# Reshaping a minibinder against a Segatella copri leucine-rich repeat protein

Target, a leucine-rich repeat protein from Segatella copri, or possibly one domain of it: LMTASSAMAQEAKFEVISGLRYLLDTGAKTATLMPKTDSKYSGDIIIPEKVKGNDGVEYVVTSLSDGCFGSCSALTSITIPSSVTSLDFDCFKDCSGLETIYFKGKVPK

Starting minibinder: QVLKYIFELYDLEIEDGKVEFDDDIEIEIDDDGDIEVLVTNLDDSAILIAALLRDRFGVDVIIKKKKKQ

Structure prediction before any mutation:
């Protein structure tokens, strides 16, 4: 009973773009920010609203995965683009060094 | 629970200037209409509230720890 898992693998792919790890949904043209595999996010991070995959296609960053920044003790600030409209459970759990989060709005400055 | 509903359902209004919700949370609205949330602890509940404010009002929301003073 492999049907759902196989279908998901064919329509989704992982890419690291500018130091941020994304799961790209090629059907929806969306991106989900994912935890790094070998390290934790650190410093001041700005999540872009859109990223270009290695296929040349533009993906809108719409979500942060569950636990995306979990235990990122060296993360000090992060900017969340307006395209991310919901946060997954415990996205910033144990980010003991986090001092500032910027949530960008859609209203022009 | 989520301060979003308190912010909207109770007589807390976003006015020019700032609103002090309690000793641990202070909310300020600048001249551009952006919201600054100052908290004693940057915990999950406070972060979720800031995200909900951005989603509700569509403006930039900055949440950060209060200075130790």
């Amino acid at each position: 009973l492999m049907t759902a898992s196989s279908a998901m693998a064919q329509e989704a792919k992982f890419e690291v773009i500018s130091g941020l790890r994304y799961l790209l949904d090629t059907g929806a043209k969306t991106a989900t920010l994912m935890p790094k595999t070998d390290s934790k996010y650190s410093g001041d991070i700005i999540i872009p609203e859109k990223v270009k995959g290695n296929d040349g296609v533009e993906y809108v960053v719409t979500s942060l995965s569950d636990g995306c920044f979990g235990s990122c003790s060296a993360l000090t600030s992060i900017t969340i683009p307006s395209s991310v409209t919901s946060l997954d459970f415990d996205c910033f759990k144990d980010c003991s060094g986090l001092e500032t989060i910027y949530f960008k709005g859609k209203v022009p400055k | 629970q989520v301060l979003k509903y308190i912010f909207e359902l109770y007589d807390l209004e976003i006015e020019d200037g700032k609103v002090e919700f309690d000793d641990d949370i202070e909310i300020e609205i600048d001249d551009d209409g952006d919201i600054e949330v100052l908290v004693t602890n940057l915990d999950d509940s406070a972060i979720l509230i800031a995200a909900l404010l951005r989603d509700r009002f569509g403006v930039d929301v900055i949440i950060k720890k209060k200075k130790k003073q």

All structures and binding effects here are computed, and none has been measured.

The site centers on the target's T100–F103 strand and neighboring loops. The binder's fourth strand pairs with it through backbone hydrogen bonds, while its second helix covers the target's hydrophobic F92, I101 and F103.

Each trial alters the best design so far, the template. Substituted residues are always the binder's; the residues they contact are the target's.

## Trial 1: L42S, D44Y, K65H

Problem: L42 touches L98 and E99, D44 lies near like-charged D90, and K65 pairs with E99's backbone. Is this variant predicted to bind more tightly than the template?

Solution: No, less tightly. Y44 reaches F89 and H65 adds a hydrogen bond to L98's backbone, but S42 makes no lasting contact. Losing leucine's hydrophobic cover may outweigh the gains.

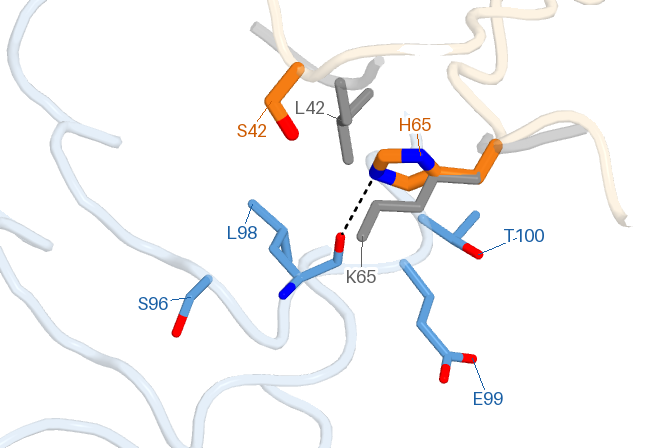
K65H and L42S near target L98 and E99, with old side chains gray, new ones orange and target residues blue. Here and below, any dashes link polar atoms that lie close in one sampled model; a bond that most other predictions lack is treated as absent in the text.

## Trial 2: I47V, A50I, G58L

Problem: I47 touches F92 and I101, A50 meets F103, and G58 bonds backbone to backbone with K106 and V107. Does the prediction leave the target bound more firmly?

Solution: No, less firmly. V47 loses I101, I50 still meets F103, and L58 merely rests against K106. The lost backbone bonds may depend on glycine's flexibility.

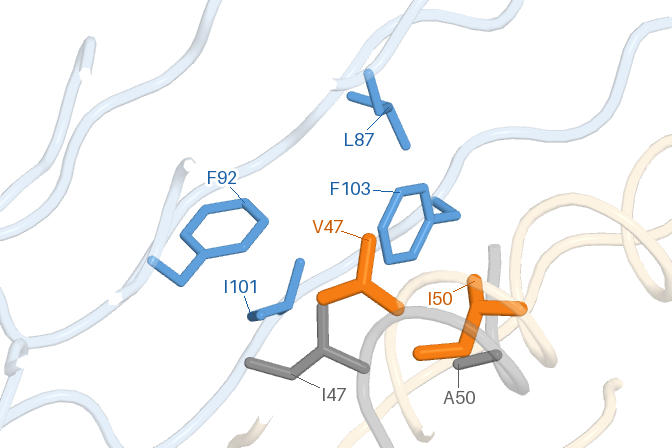
I47V and A50I near target F92, I101 and F103.

## Trial 3: A50R, G58K, V61T, K64L

Problem: A50 touches F103, K64 touches T100, and G58 and V61 bond to the backbone of K106/V107 and F103, respectively. Should we expect binding to be kept, gained or lost?

Solution: Lost, by a wide margin. No reliable complex emerges, so explanations are tentative; a long, charged arginine may fit poorly against F103.

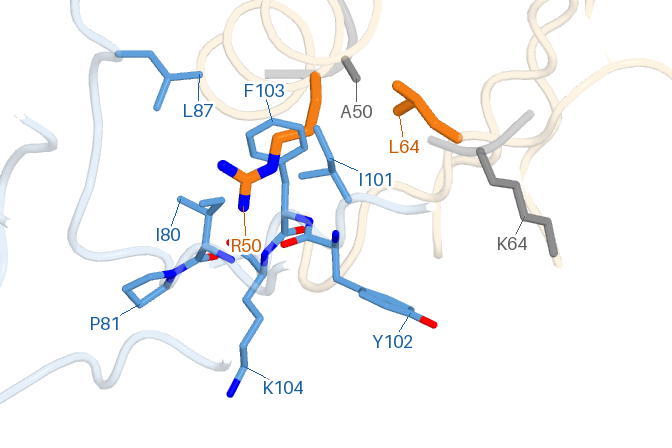
K64L and A50R, overlaid on the template's pose, near target I101, Y102 and F103.

## Trial 4: L42N, R54A, K65M

Problem: L42 touches L98 and E99, and K65 pairs with E99. R54 lies along F103–G105, hydrogen-bonding to the backbone of P81, V84 and K104. Is predicted binding worse or better?

Solution: Far worse. M65 adds contact with I101, but N42 disengages, A54 only grazes the target, and binder G58 loses its bonds. Arginine's hydrogen bonds probably anchor this end of the interface.

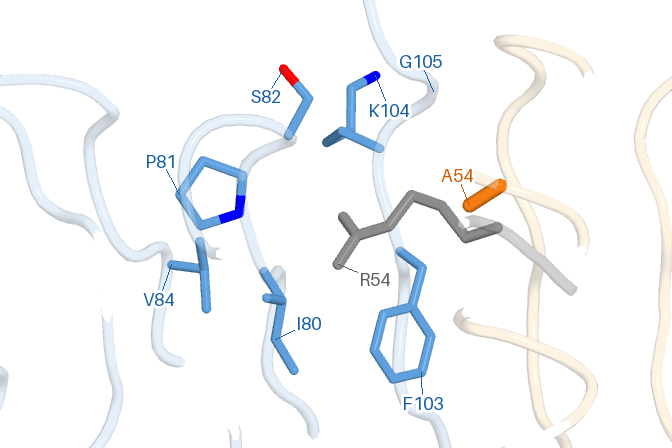
R54A near target P81, V84 and K104.

## Trial 5: R54D, G58K, D60Q

Problem: R54 bonds to the backbone of P81, V84 and K104, G58 to K106 and V107, and D60 to G105. True or false: predicted binding weakens.

Solution: True, greatly, and the binder's placement becomes uncertain. Short, acidic aspartate cannot donate arginine's hydrogen bonds, a plausible contributor.

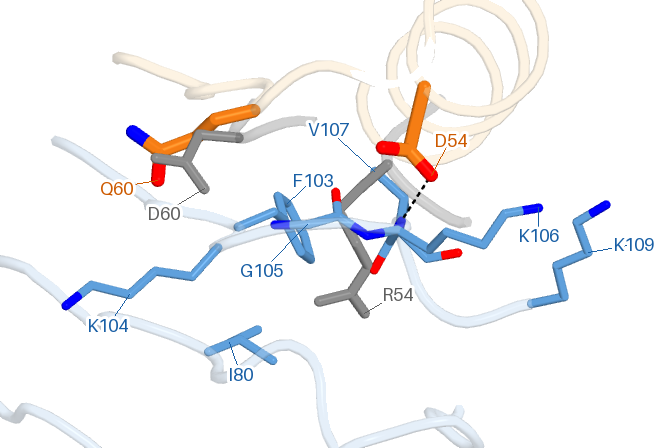
R54D and D60Q near target F103–K106.

## Trial 6: L42M, D55Y, F57L, I62L

Problem: L42 touches L98 and E99, D55 has no stable partner, F57 brushes V107, and I62 meets Y102. Is tighter binding predicted?

Solution: No, about equally tight. M42 keeps leucine's partners, Y55 grazes T85, L57 loses V107, and L62 adds T100. Binder D34 gains a salt bridge with K106, perhaps offsetting the bonds that binder G58 loses. The starting design remains the template.

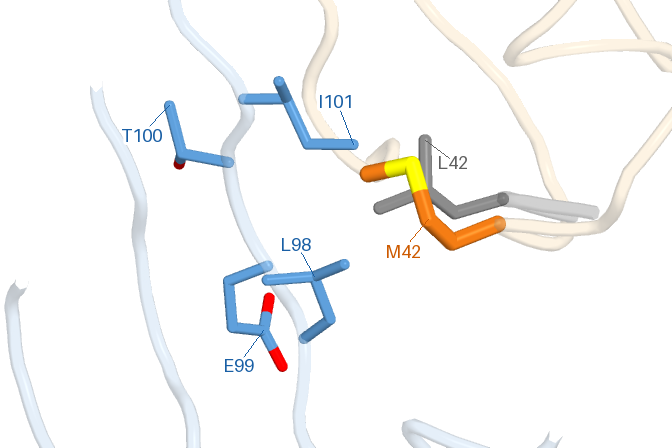
L42M near target L98 and E99.

## Trial 7: L42E, V61I, I62R, I63A

Problem: L42 touches L98 and E99, I62 meets Y102, V61 pairs with F103, and I63 pairs with I101 while covering I101 and F103. Is a firmer hold expected?

Solution: No, much less firm, with no dependable bound structure. Alanine and glutamate probably leave hydrophobic target surface poorly covered.

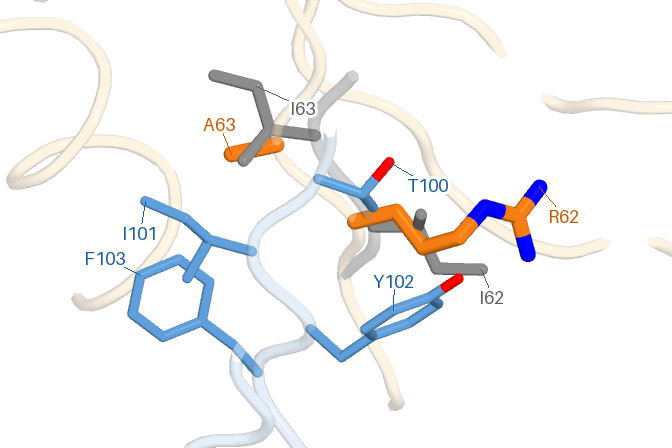
I63A and I62R near target I101, Y102 and F103.

## Trial 8: I47M, D55N, V59K, I62F

Problem: I47 touches F92 and I101, D55 lacks a stable partner, V59 skims F103 and G105, and I62 meets Y102. Is the variant expected to keep, gain or lose binding?

Solution: To lose a great deal. M47 shifts to F89 and F103, N55 stays free, K59 skims only G105, and F62 retains Y102. Binder G58's bonds vanish, but they also do so harmlessly in trial 6; the contacts leave this drop largely unexplained.

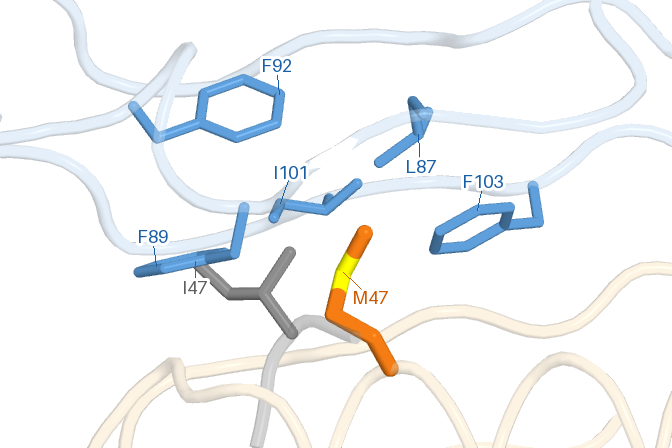
I47M near target F89, F92 and F103.

## Trial 9: L42A, A51R, R54H, F57W

Problem: L42 touches L98 and E99, A51 faces F103, R54 bonds to P81, V84 and K104, and F57 brushes V107. Is modelled binding worse or better?

Solution: Much worse, and no convincing arrangement appears. Histidine lacks arginine's reach, and R51 may force a charge against F103.

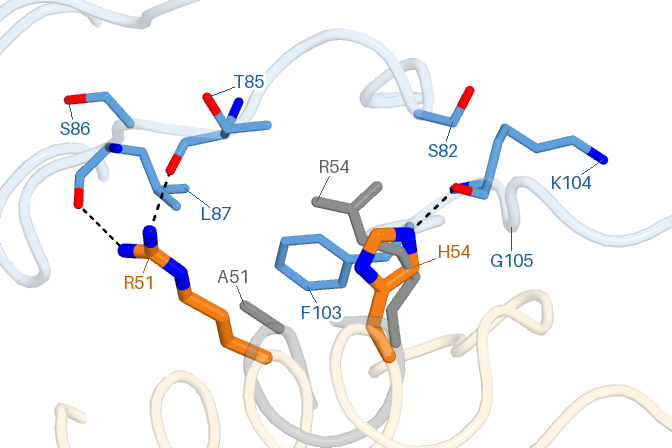
R54H and A51R near target L87, F103 and K104.

## Trial 10: R54Y, D60E, I63T, K65R

Problem: R54 bonds to P81, V84 and K104, D60 to G105, and K65 to E99, while I63 covers I101 and F103. True or false: the variant is predicted to bind less tightly.

Solution: True, far less, without a reliable complex. Removing arginine's network and hydrophobic bulk at 63 may both contribute.

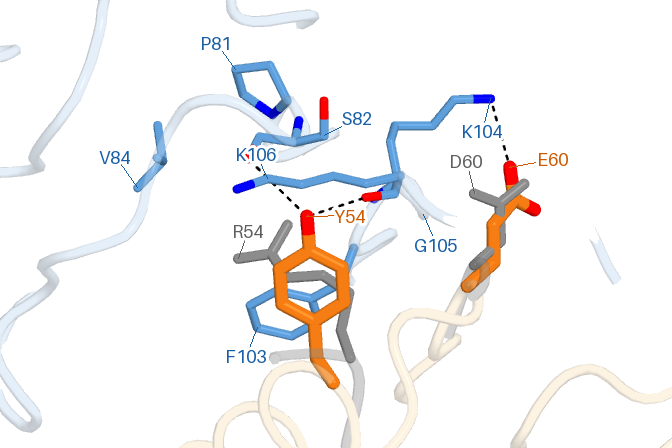
R54Y and D60E near target P81, V84 and K104.

## Trial 11: D55E, D60E, V61D

Problem: D55 has no lasting contact, D60 touches K104 and bonds to G105, and V61 pairs with F103. Does the prediction show tighter binding?

Solution: No, much looser, with the binder's position unresolved. Aspartate is a poor strand former, so D61 may disturb the pairing.

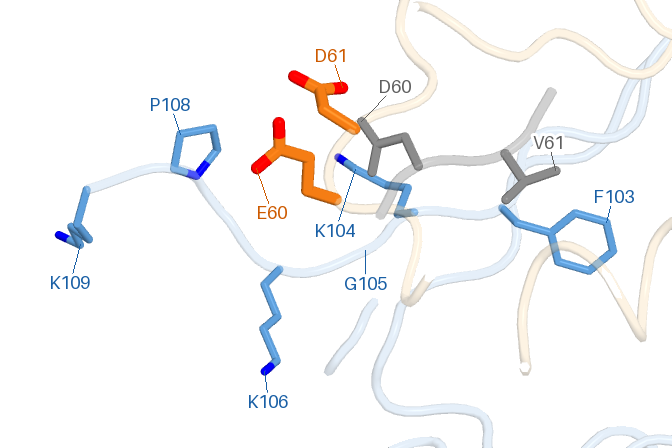
D60E and V61D near target F103, K104 and G105.

## Trial 12: D44T, A51L, K65L

Problem: D44 lies near D90, A51 touches F103, and K65 pairs with E99. Is the target expected to be held more firmly?

Solution: No, about as firmly. T44 meets F89, L51 adds L87, and L65 keeps the pairing, while binder K64 loses T100. The extra contacts bring no clear benefit, and the template stays.

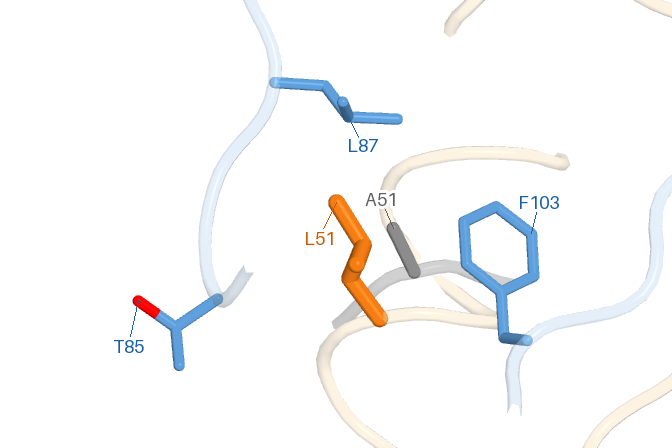
A51L near target L87 and F103.

## Trial 13: L42I, A51L, I63L

Problem: L42 touches L98 and E99, A51 meets F103, and I63 covers I101 and F103. Is binding likely to be kept, gained or lost?

Solution: Gained, in the prediction, and this variant becomes the template. I42 and L63 retain their partners, while L51 extends to S86 and L87. Hydrophobic surfaces may fit more snugly, though A51L brings no clear gain in trial 12 and cannot take sole credit.

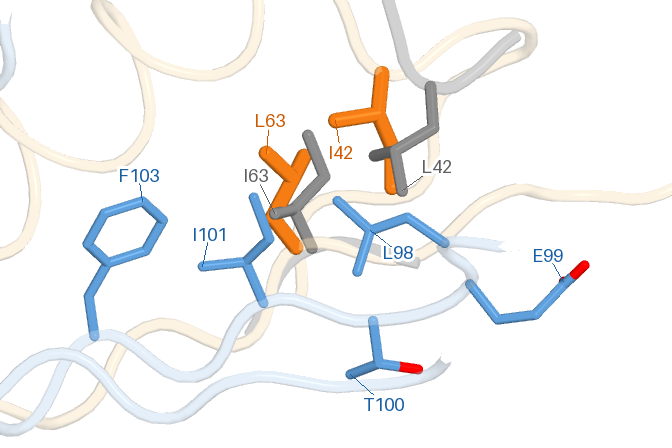
I63L and L42I near target L98, I101 and F103.

## Trial 14: I42Q, L51I, R54Y, L63Y

Problem: I42 touches L98 and E99; L51 meets S86, L87 and F103; R54 holds its backbone network; L63 covers I101 and F103. Is predicted binding worse or better?

Solution: Worse. Q42 makes only glancing contacts, I51 trades S86 for F89, and Y63 loses F103. Y54 bonds to K104 but not P81 or V84, suggesting that a ring cannot replace arginine's branched tip.

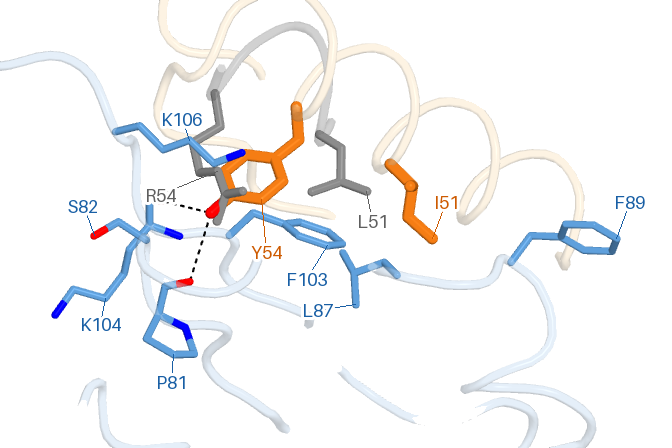
R54Y and L51I near target P81, L87 and F103.

## Trial 15: I47F, R54M, I62D

Problem: I47 touches F92 and I101, R54 bonds to P81, V84 and K104, and I62 meets Y102. True or false: computed binding falls.

Solution: True. F47 spreads to L64, I80, L87 and F103, and D62 retains Y102. M54 preserves arginine's surface contacts without its hydrogen bonds, hinting that length alone is insufficient.

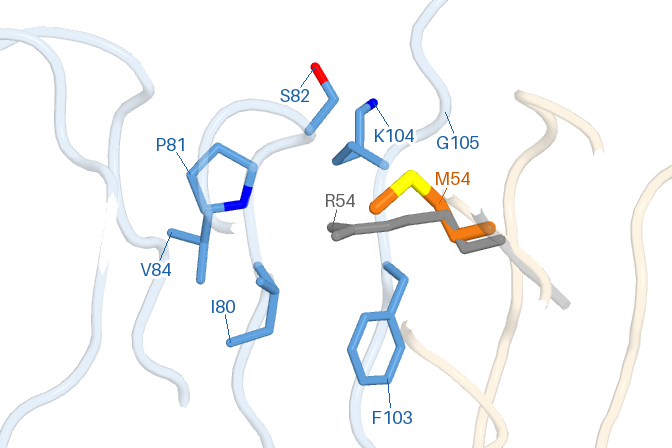
R54M near target P81, V84 and K104.

## Trial 16: I47A, A50S, D55E

Problem: I47 touches F92 and I101, A50 meets F103, and D55 now grazes T85. Is this variant predicted to bind more tightly?

Solution: No, about as tightly, so the template stays. A47 loses I101 and S50 retains F103. E55 forms a salt bridge with K106 and binder I42 reaches I101, which may compensate.

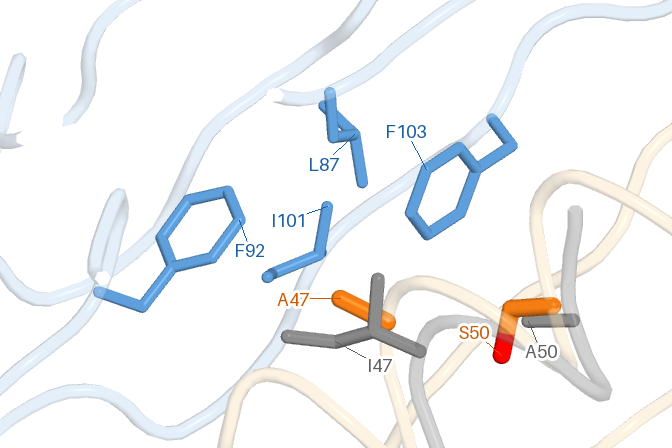
I47A and A50S near target F92, I101 and F103.

## Trial 17: I6Y, V19R, D44Y, D55E

Problem: I6 and V19 have no lasting target contact, D44 touches F89 near like-charged D90, and D55 grazes T85. Is a firmer hold predicted?

Solution: Yes, firmer, and all these substitutions are carried forward. Y44 lies against D88 and F89 and hydrogen-bonds to L87's backbone. E55 only skims T85, while Y6 and R19 remain unengaged. New contacts and relieved repulsion at 44 are a plausible cause, although D44Y is never tested alone and also occurs in trial 1's weaker variant.

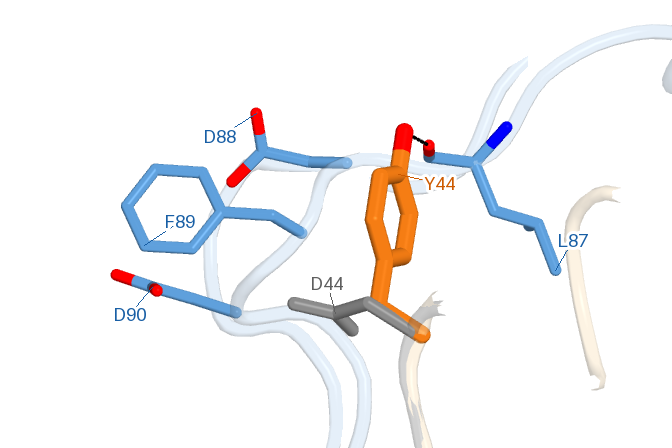
D44Y near target L87, D88, F89 and D90.

## The resulting design

Trial 17 gives the best design, with a confidently modelled interface and better predicted binding than the start. It carries I6Y, V19R, L42I, D44Y, A51L, D55E and I63L.

Final sequence: QVLKYYFELYDLEIEDGKREFDDDIEIEIDDDGDIEVLVTNIDYSAILIALLLRERFGVDVILKKKKKQ

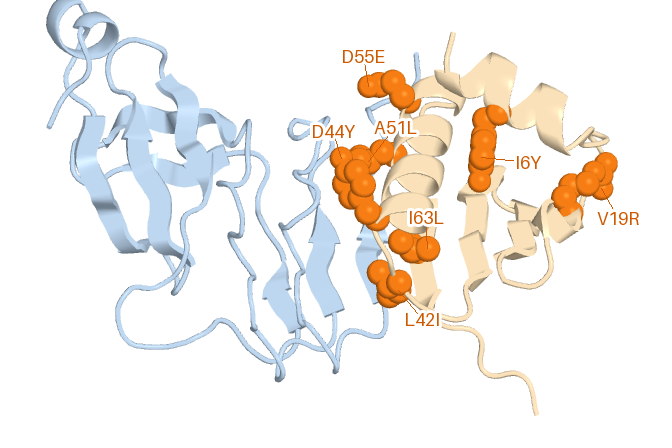
The final complex, with the target pale blue, the binder pale orange and side chains that differ from the start as orange spheres.

## What this target wants

Substitutions always come in groups, so individual preferences are inferences. The predictions favor a binder strand whose positions 61, 63 and 65 pair with the target's F103, I101 and E99. Alongside it, they favor R54, hydrogen-bonded to the backbone of the target's I80, P81, V84 and K104. Every variant replacing the binder's R54, G58, D60 or V61 fares worse.

The preferred binder side chains are hydrophobic at 42, against the target's L98, and leucine at 51 and 63, around its F103. Tyrosine at 44 appears to suit the target's L87–F89 loop. Position 47 tolerates alanine in one combination, and 55 accepts several residues.

The predictions discourage polar or tiny residues at binder positions 42 and 63, arginine at 50 or 51, and sacrificing R54's hydrogen bonds for more hydrophobic contact.